Biochemist: One phenylalanine stands out at this site, a bulky aromatic side chain on a loop, with a tyrosine on a nearby helix. The target is NAD(P)H:quinone oxidoreductase from Enterobacteriaceae, possibly just one domain of it. Enzymes of this kind use NAD(P)H to reduce quinones.

Target sequence: MIAITGATGQLGHYVIESLMKTVPASQIVAIVRNPAKAQALTAQGITVRQADYGDEAALTSALQGVEKTTADLFQRSGSTCPAAS

Starting binder, a 93-residue miniprotein: SSSEKKRVKLVKHTDAMIDVLDDMVDDMSDEPDEEAKKAFLEAAAAVVTSAGNKEKFENAYKKVKKLAGKNPKAAKKMGKLEKPKNAILDIIS

Modelled complex:
């Protein structure tokens, strides 16, 4: 499960569109401040969770069960460098 | 979970950058050069999606700075990115 923040802005839409080329909508969670703005995301089959990004406790709750976020989409997922193996 | 707290802080600061970058994308909409607008959007997306990798994050940030410098409104907003950028680098270094 992958959480996308800022999902209702232009940048968030671009990130989601790019991600959906390789990841099904059912694996995406949009973390939004105002769920009323997220109707287009829900229509795409994306799960919406509400959190104020300034509230770390709310973010912790919203990120439950999430393996990756926007910030770490391009990290190496368990890959080793050729020199390491 | 200290790694959960680290992730939460990383997300918080990345979102602060997203807010500024979205405004800068709006500023760049005035650019007649469609390729420059697209390049900026791509570089901005790379900044916020690469915050877990110092090398990729710094490279993407340099591209954003270079492209934003073409637009006076966007260039003025570059300073707003310094605080969240430094916070992210502090977390991932």
């Amino acid at each position: 499960m992958i959480a996308i923040t800022g999902a209702t802005g232009q940048l968030g839409h671009y990130v989601i569109e790019s991600l959906m080329k390789t990841v099904p909508a059912s694996q995406i969670v949009a973390i939004v401040r105002n769920p009323a703005k997220a109707q287009a995301l829900t229509a795409q089959g994306i799960t919406v969770r509400q959190a104020d990004y300034g509230d770390e406790a709310a973010l912790t709750s919203a990120l439950q069960g999430v393996e990756k976020t926007t910030a770490d989409l391009f990290q190496r997922s368990g890959s080793t460098c050729p020199a390491a193996s | 979970s200290s790694s959960e707290k680290k992730r939460v802080k990383l997300v918080k600061h990345t979102d602060a950058m997203i807010d500024v970058l979205d405004d800068m994308v709006d500023d760049m909409s005035d650019e007649p050069d469609e390729e420059a607008k697209k390049a900026f959007l791509e570089a901005a997306a790379a900044v916020v999606t690469s915050a877990g990798n110092k090398e990729k994050f710094e490279n993407a940030y340099k591209k954003v700075k270079k492209l934003a410098g073409k637009n006076p409104k966007a260039a003025k907003k570059m300073g707003k990115l310094e605080k969240p950028k430094n916070a992210i680098l502090d977390i991932i270094s």

Structural biologist: The phenylalanine is the target's Phe74, and the tyrosine is its Tyr14. Around them lie greasy Leu11 and Val15, polar Gln10, acidic Glu56, and a loop running from Val66 to Arg76. The binder covers this surface mainly with helices 1 and 2 and the loop after helix 2. Structures and outcomes alike are computed, not measured: each verdict on binding is a prediction that rests on how a modelled interface rates. Whether any design really binds is unknown. Each design is compared with the parent, the best one so far.

Biochemist: Start with R7T + V25S, both on helix 1. The binder's Arg7 hydrogen-bonds to the backbone of the target's Val66 and Glu67 and rests on Thr69. Its Val25 sits against Gln10. What happens?

Structural biologist: The design comes out behind in the prediction, so the parent stays. Thr7 still meets Thr69 but loses the backbone hydrogen bonds, and Ser25 only grazes Gln10. Both new side chains are smaller, which probably costs contact, though the two changes can't be separated.

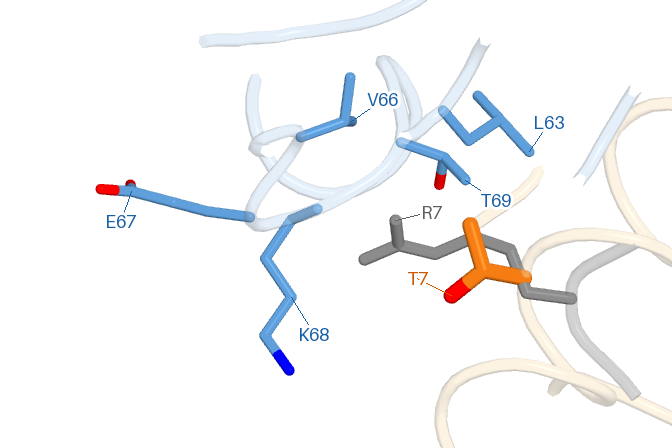
Close-up of R7T, with the old side chain in gray, the new one in orange and target residues including Val66, Glu67 and Thr69 in blue. These views use one predicted model apiece and draw its polar contacts as dashes; the discussion ignores those that don't recur across predictions.

Biochemist: Now R7H + D22N. Arg7 is as before. Asp22, further along helix 1, touches the target's Gly9 and hydrogen-bonds to the backbone of Gln10 and Leu11.

Structural biologist: This one also falls behind in the prediction, and the parent is unchanged. His7 keeps Thr69 but not the backbone hydrogen bonds, and Asn22 has only slight contact with Leu11. The whole binder shifts on the target, so the loss can't be pinned on either residue.

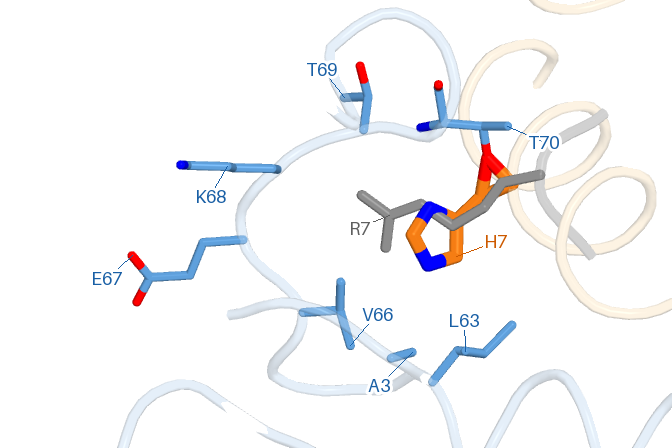
Close-up of R7H, with the target's Val66, Glu67 and Thr69 among the residues drawn.

Biochemist: Next is D15A + A45F. Asp15 on helix 1 lies against the target's Tyr53. Ala45 on helix 2 touches Tyr14.

Structural biologist: In the prediction it comes out ahead, and it becomes the parent. Ala15 still meets Tyr53, while Phe45 spreads over Tyr14, Val15, Ser18 and Phe74. A large aromatic side chain likely suits that mostly greasy patch, but the change at 15 may contribute too.

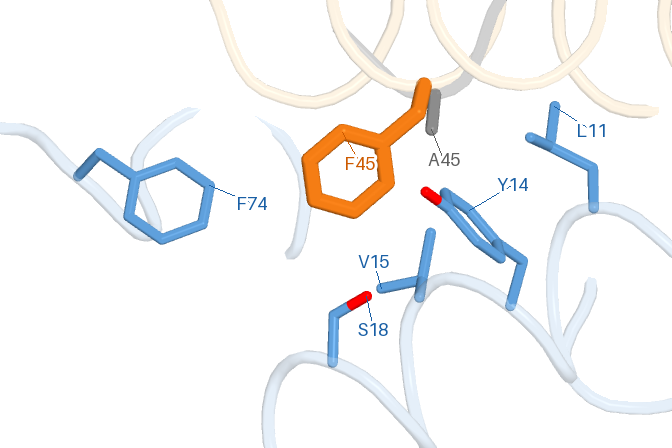
Close-up of A45F, with the target's Leu11, Tyr14, Val15, Ser18 and Phe74.

Biochemist: Then K9R + E42G. Lys9 on helix 1 just brushes the target's Glu56, and Glu42 on helix 2 has a similarly thin contact with Tyr14.

Structural biologist: The prediction puts this design level with the parent, which is kept. Arg9 brushes Glu56 just as lysine did, and Gly42 has no lasting contact. Arginine keeps the positive charge, and little was at stake at 42, which may be why nothing moves.

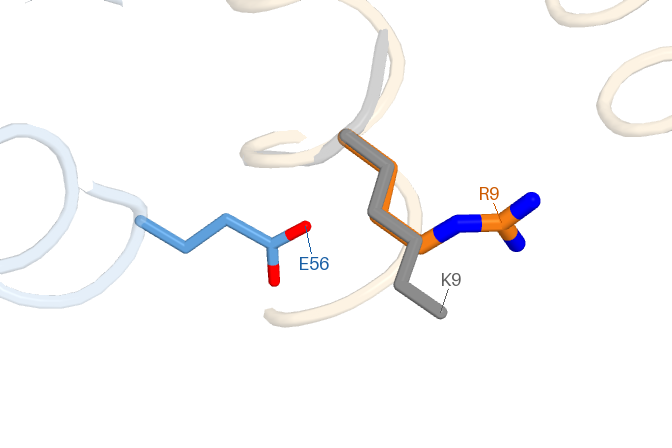
Close-up of K9R beside the target's Glu56.

Biochemist: What about K12Y + E42I? Lys12 on helix 1 lies against the target's Glu56 and forms a salt bridge with it. Glu42 still only skims Tyr14.

Structural biologist: Behind, in the prediction, so the parent holds. Tyr12 finds Tyr53, Gly54 and Leu59 instead, and Ile42 touches Tyr14 no more firmly than glutamate did. Losing the charge pairing with Glu56 is a plausible cost that the new contacts don't repay.

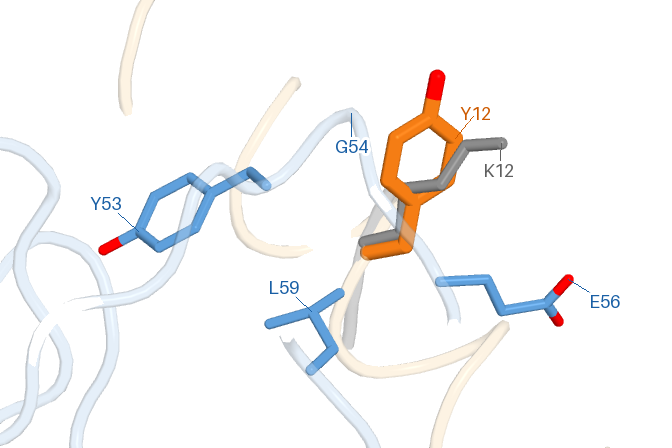
Close-up of K12Y, with the target's Tyr53, Gly54, Glu56 and Leu59.

Biochemist: V25L + G52S comes next. Val25 rests on the target's Gln10. Gly52, in the loop after helix 2, pairs backbone to backbone with Ala71.

Structural biologist: That design comes out ahead in the prediction and is the new parent. Leu25 now reaches Leu11 as well as Gln10. Ser52 keeps the backbone pairing, adds a side-chain hydrogen bond to the backbone of Ala71, and touches Asp72. A longer greasy side chain and a small polar one both seem to fit, but their shares are unknown.

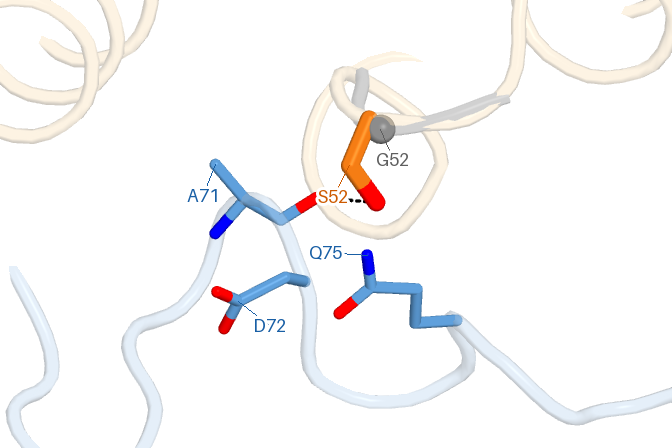
Close-up of G52S, with the target's Ala71, Asp72 and Gln75.

Biochemist: Consider E4L + A15L, both on helix 1. Glu4 makes marginal contact with the target's Thr60 and Gln64, and Ala15 sits on Tyr53.

Structural biologist: It trails the parent in the prediction and isn't carried forward. Yet Leu4 now rests on Thr60, Leu15 touches Thr5 as well as Tyr53, and Arg7 gains a salt bridge with Asp72. The contacts don't explain the result.

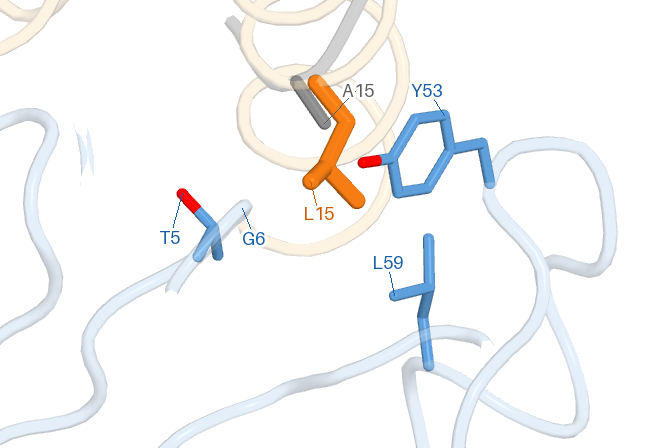
Close-up of A15L, with the target's Thr5, Gly6, Tyr53 and Leu59.

Biochemist: L25S + A44V changes one residue on each of the two main helices. Leu25 covers the target's Gln10 and Leu11, and Ala44 on helix 2 also meets Leu11.

Structural biologist: Here the design comes out far behind in the prediction, and the parent remains. Ser25 hardly meets Gln10 and misses Leu11, while Val44 stays on Leu11. The binder's Leu21 also loses Leu11, and its Leu41 loses Tyr14. A small polar residue at 25 probably leaves the greasy surface poorly covered, though A44V could share the blame.

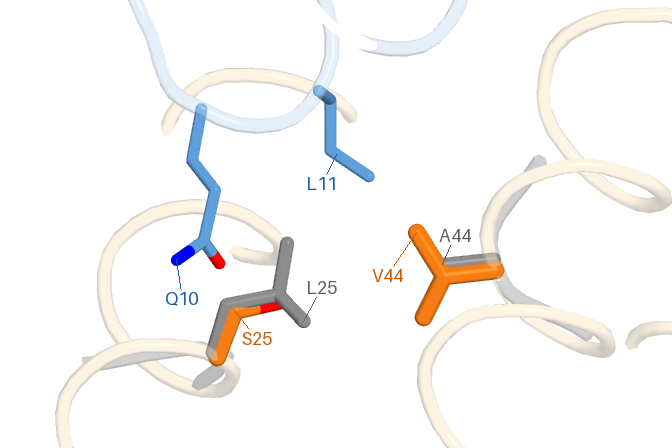
Close-up of L25S and A44V, with the target's Gln10 and Leu11.

Biochemist: Then L25R + S52T. Leu25 is on Gln10 and Leu11. Ser52 holds the target's Ala71 by its backbone and side chain, and touches Asp72.

Structural biologist: The design ends up behind in the prediction, leaving the parent in place. Arg25 keeps Gln10 but not Leu11. Thr52 stays near Asp72 and hydrogen-bonds to Gln75, but loses its hydrogen bonds with Ala71. Charge is likely a poor match for Leu11, though either change could matter.

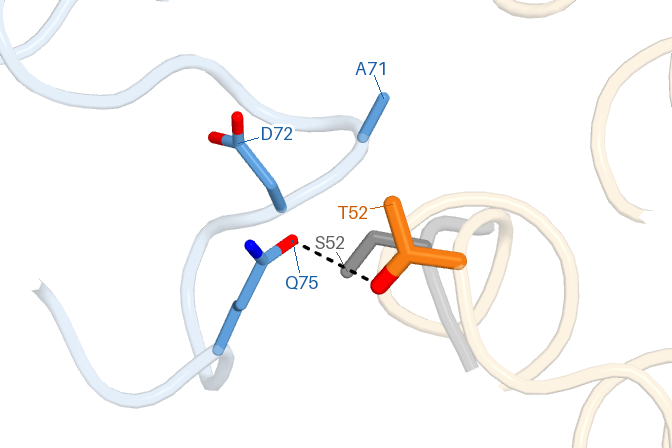
Close-up of S52T, with the target's Ala71, Asp72 and Gln75.

Biochemist: Now D22L + A51V. Asp22 touches the target's Gly9 and hydrogen-bonds to the backbone of Gln10 and Leu11. Ala51, in the loop after helix 2, pairs backbone to backbone with Ala71 and rests on it.

Structural biologist: By a wide margin, this comes out behind in the prediction; the parent stays. Leu22 lies on Gly9, Gln10 and Leu11 but can't replace the side-chain hydrogen bonds. Val51 touches Ala71 without the backbone pairing. Lost hydrogen bonding is the likely theme, with no way to divide it between the two.

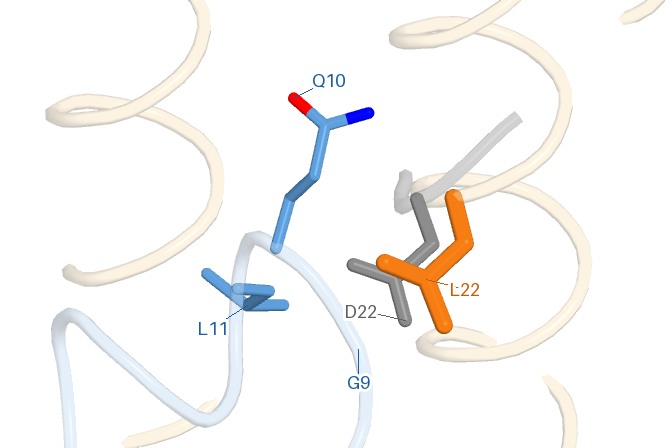
Close-up of D22L, with the target's Gly9, Gln10 and Leu11.

Biochemist: K9L + D19G is another pair on helix 1. Lys9 now lies against the target's Glu56, and Asp19 forms a salt bridge with Arg33.

Structural biologist: In the prediction it comes out level, so the parent is kept. Leu9 still rests on Glu56, but Gly19 has no steady contact and the salt bridge is gone. The contacts don't show why that loss goes unpunished.

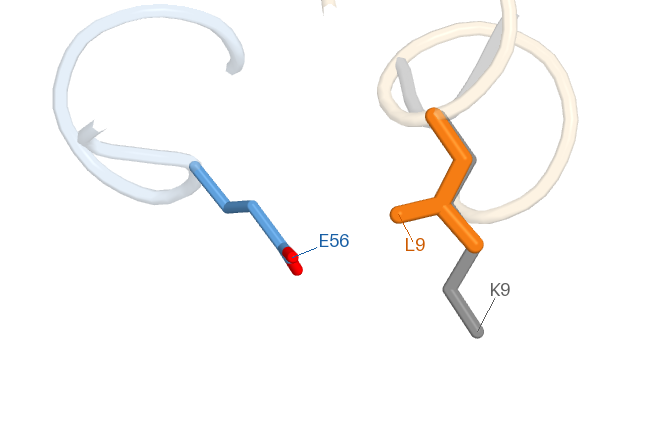
Close-up of K9L beside the target's Glu56.

Biochemist: What does A51N + K56P do? Ala51 has its backbone pairing and contact with the target's Ala71. Lys56, at helix 3, has no steady contact in this parent.

Structural biologist: The prediction places it behind, and the parent is retained. Asn51 still touches Ala71 but loses the backbone pairing, and Pro56 contacts nothing steadily. The lost pairing may be the reason, but proline could also disturb its helix.

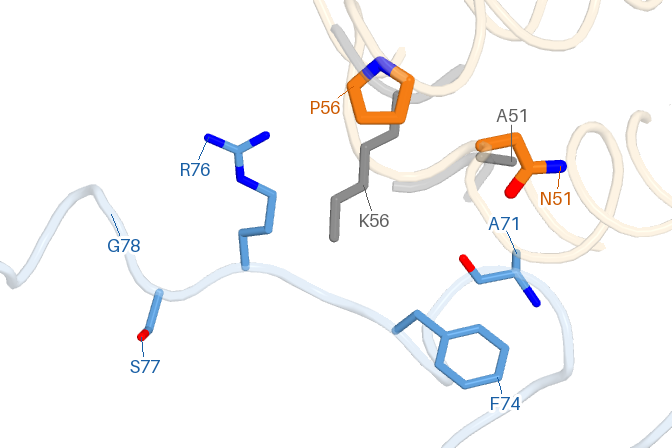
Close-up of A51N and K56P, with the target's Ala71, Phe74 and Arg76 among the residues drawn.

Biochemist: D22N + K56Y revisits two positions. Asp22 still has Gly9 and the backbone of Gln10 and Leu11, and Lys56 remains without steady contact.

Structural biologist: This design comes out level with the parent in the prediction and isn't carried forward. Asn22 keeps all of those contacts, as a polar side chain of similar size plausibly can. Tyr56 settles on the target's Phe74, but the binder's Phe45 loses its own contact there.

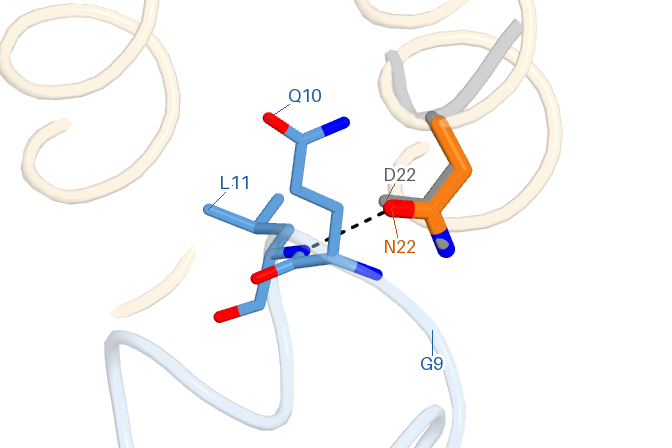
Close-up of D22N, with the target's Gly9, Gln10 and Leu11.

Biochemist: Next, R7A + A44V. Arg7 now touches the target's Val66 and hydrogen-bonds to its backbone. Ala44 is on Leu11.

Structural biologist: Again the parent keeps its place, because this comes out behind in the prediction. Ala7 has no steady contact, while Val44 still meets Leu11. Alanine is too short and nonpolar to do arginine's job, a likely cause, but A44V isn't cleared.

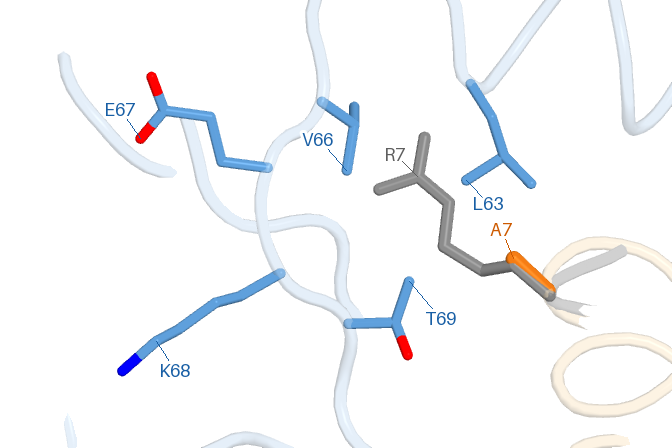
Close-up of R7A, with the target's Leu63, Val66, Glu67 and Thr69 among the residues drawn.

Biochemist: L10V + L25F alters two greasy positions on helix 1. Leu10 rests on the target's Ala71, and Leu25 on Gln10 and Leu11.

Structural biologist: The outcome is behind in the prediction, with no change of parent. Val10 only skims Ala71, and Phe25 keeps Gln10 but loses Leu11. The shorter valine probably reaches less well, and phenylalanine's extra bulk brings no added contact at 25.

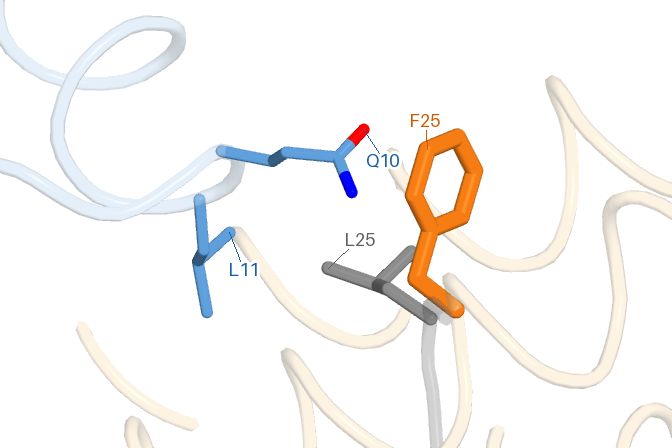
Close-up of L25F, with the target's Gln10 and Leu11.

Biochemist: Then comes R7K + I18K. Arg7 has Val66 and its backbone. Ile18 on helix 1 has light contact with the target's Thr5, Gly6 and Leu11.

Structural biologist: It comes out behind in the prediction, so the parent stands. Lys7 keeps the hydrogen bond to the backbone of Val66 and touches Thr69. Lys18 actually lies more firmly on Thr5, Gly6 and Leu11. Placing a charge against Leu11 may be unfavorable, but the contacts alone don't show a clear loss.

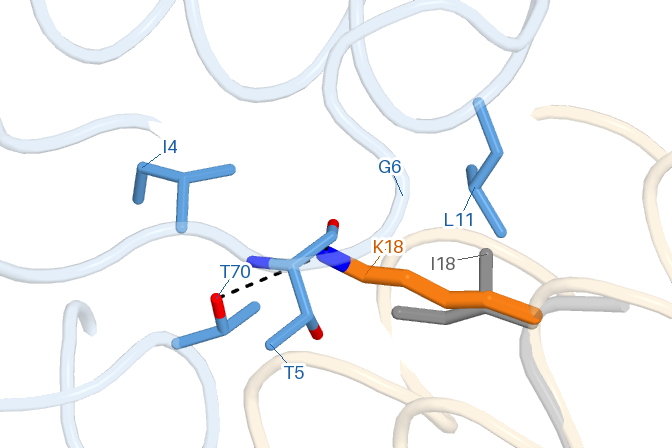
Close-up of I18K, with the target's Thr5, Gly6 and Leu11 among the residues drawn.

Biochemist: How about T14V + I18T? Thr14 on helix 1 rests against the target's Ala71, and Ile18 is still only lightly placed on Thr5, Gly6 and Leu11.

Structural biologist: Ahead in the prediction, and therefore the new parent. Val14 has less contact with Ala71, while Thr18 sits on Leu11. Elsewhere, Lys9 forms a salt bridge with Glu56. These contacts shift about without clearly explaining the gain.

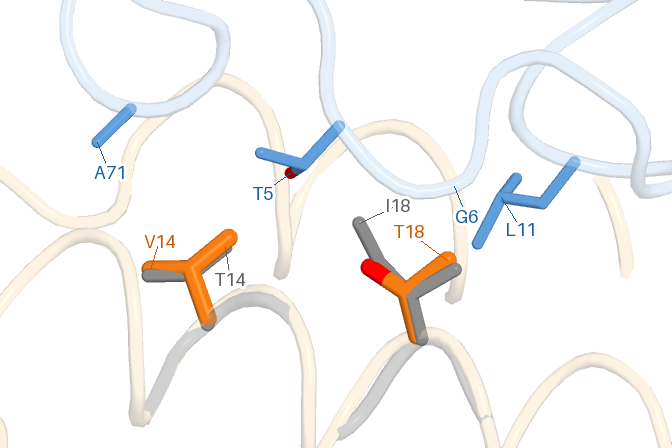
Close-up of I18T and T14V, with the target's Thr5, Gly6, Leu11 and Ala71.

Biochemist: Now L10V + A15G. Leu10 lies on the target's Ala71, and Ala15 on Tyr53.

Structural biologist: This design drops behind in the prediction, and the parent is unchanged. Val10 and Gly15 each keep only a trace of contact, with Ala71 and with Thr5 and Tyr53 respectively. Both side chains are smaller, so thinner coverage is a reasonable explanation.

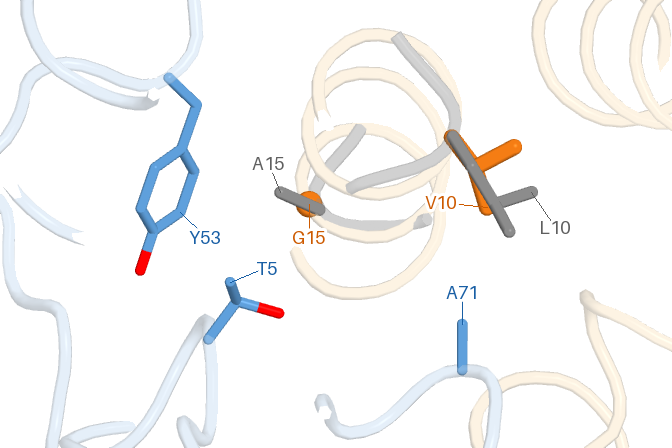
Close-up of A15G and L10V, with the target's Thr5, Tyr53 and Ala71.

Biochemist: And K56Y + A74V? Lys56 at helix 3 now hydrogen-bonds to the backbone of the target's Arg76. The binder's Ala74, on helix 4, has no steady contact with the target.

Structural biologist: It comes out ahead in the prediction and replaces the parent. Tyr56 rests on the target's Phe74 and Arg76, and the binder's Ser50 also meets Phe74. Phe45 gives up Phe74 but stays on the helix with Tyr14. An aromatic side chain plausibly suits Phe74, yet K56Y came out level in its earlier pairing, and Val74 still touches nothing steadily, so the credit stays open.

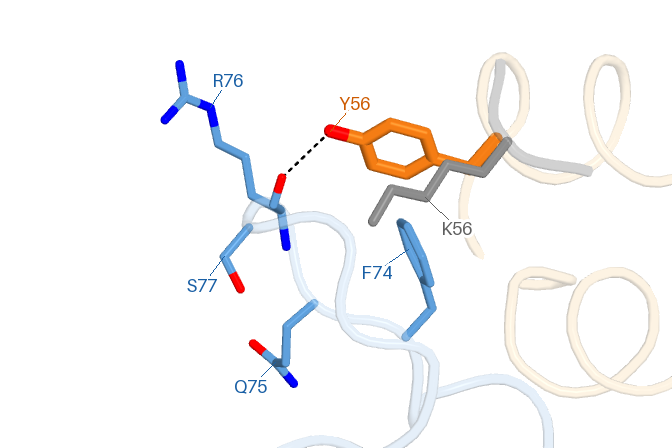
Close-up of K56Y, with the target's Phe74, Gln75, Arg76 and Ser77.

Biochemist: So which design is the overall best?

Structural biologist: That last one. It comes out far ahead of the starting design in the prediction, and its modelled interface is confident. It carries D15A, A45F, V25L, G52S, T14V, I18T, K56Y and A74V.

Final binder: SSSEKKRVKLVKHVAAMTDVLDDMLDDMSDEPDEEAKKAFLEAAFAVVTSASNKEYFENAYKKVKKLAGKNPKVAKKMGKLEKPKNAILDIIS

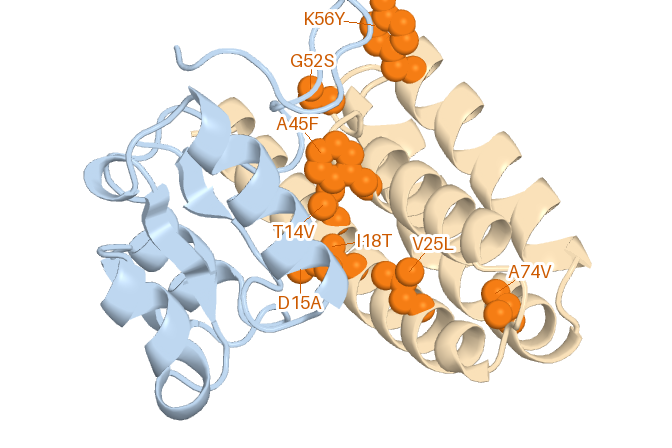
The whole final complex, with the target in pale blue, the binder in pale orange and the side chains that differ from the start as orange spheres.

Biochemist: What does this target want from a binder?

Structural biologist: On helix 1, the predictions favor arginine at 7, reaching the backbone near the target's Val66; threonine, histidine, alanine and lysine all sit in designs that fall behind. They favor leucine at 25 over Gln10 and Leu11, where serine, arginine and phenylalanine do no better, and leucine over valine at 10. Position 22 needs a polar side chain for the backbone of Gln10 and Leu11: aspartate serves, asparagine can, and leucine appears in a design far behind. Lysine at 12 suits acidic Glu56, while position 9 looks tolerant. Alanine is favored at 15 over leucine or glycine, and threonine at 18 over lysine.

Biochemist: And beyond helix 1?

Structural biologist: An aromatic at 45 covers the patch around Tyr14 and Val15, and tyrosine at 56 can meet Phe74. In the loop, keep the backbone pairing with Ala71: alanine at 51 and serine at 52 preserve it, while valine or asparagine at 51 and threonine at 52 lose it. Avoid a charge against Leu11, small side chains where leucine covers the surface, and greasy replacements for Asp22. Because every design joins two changes, these remain leanings of the predictions, not proven effects of single residues.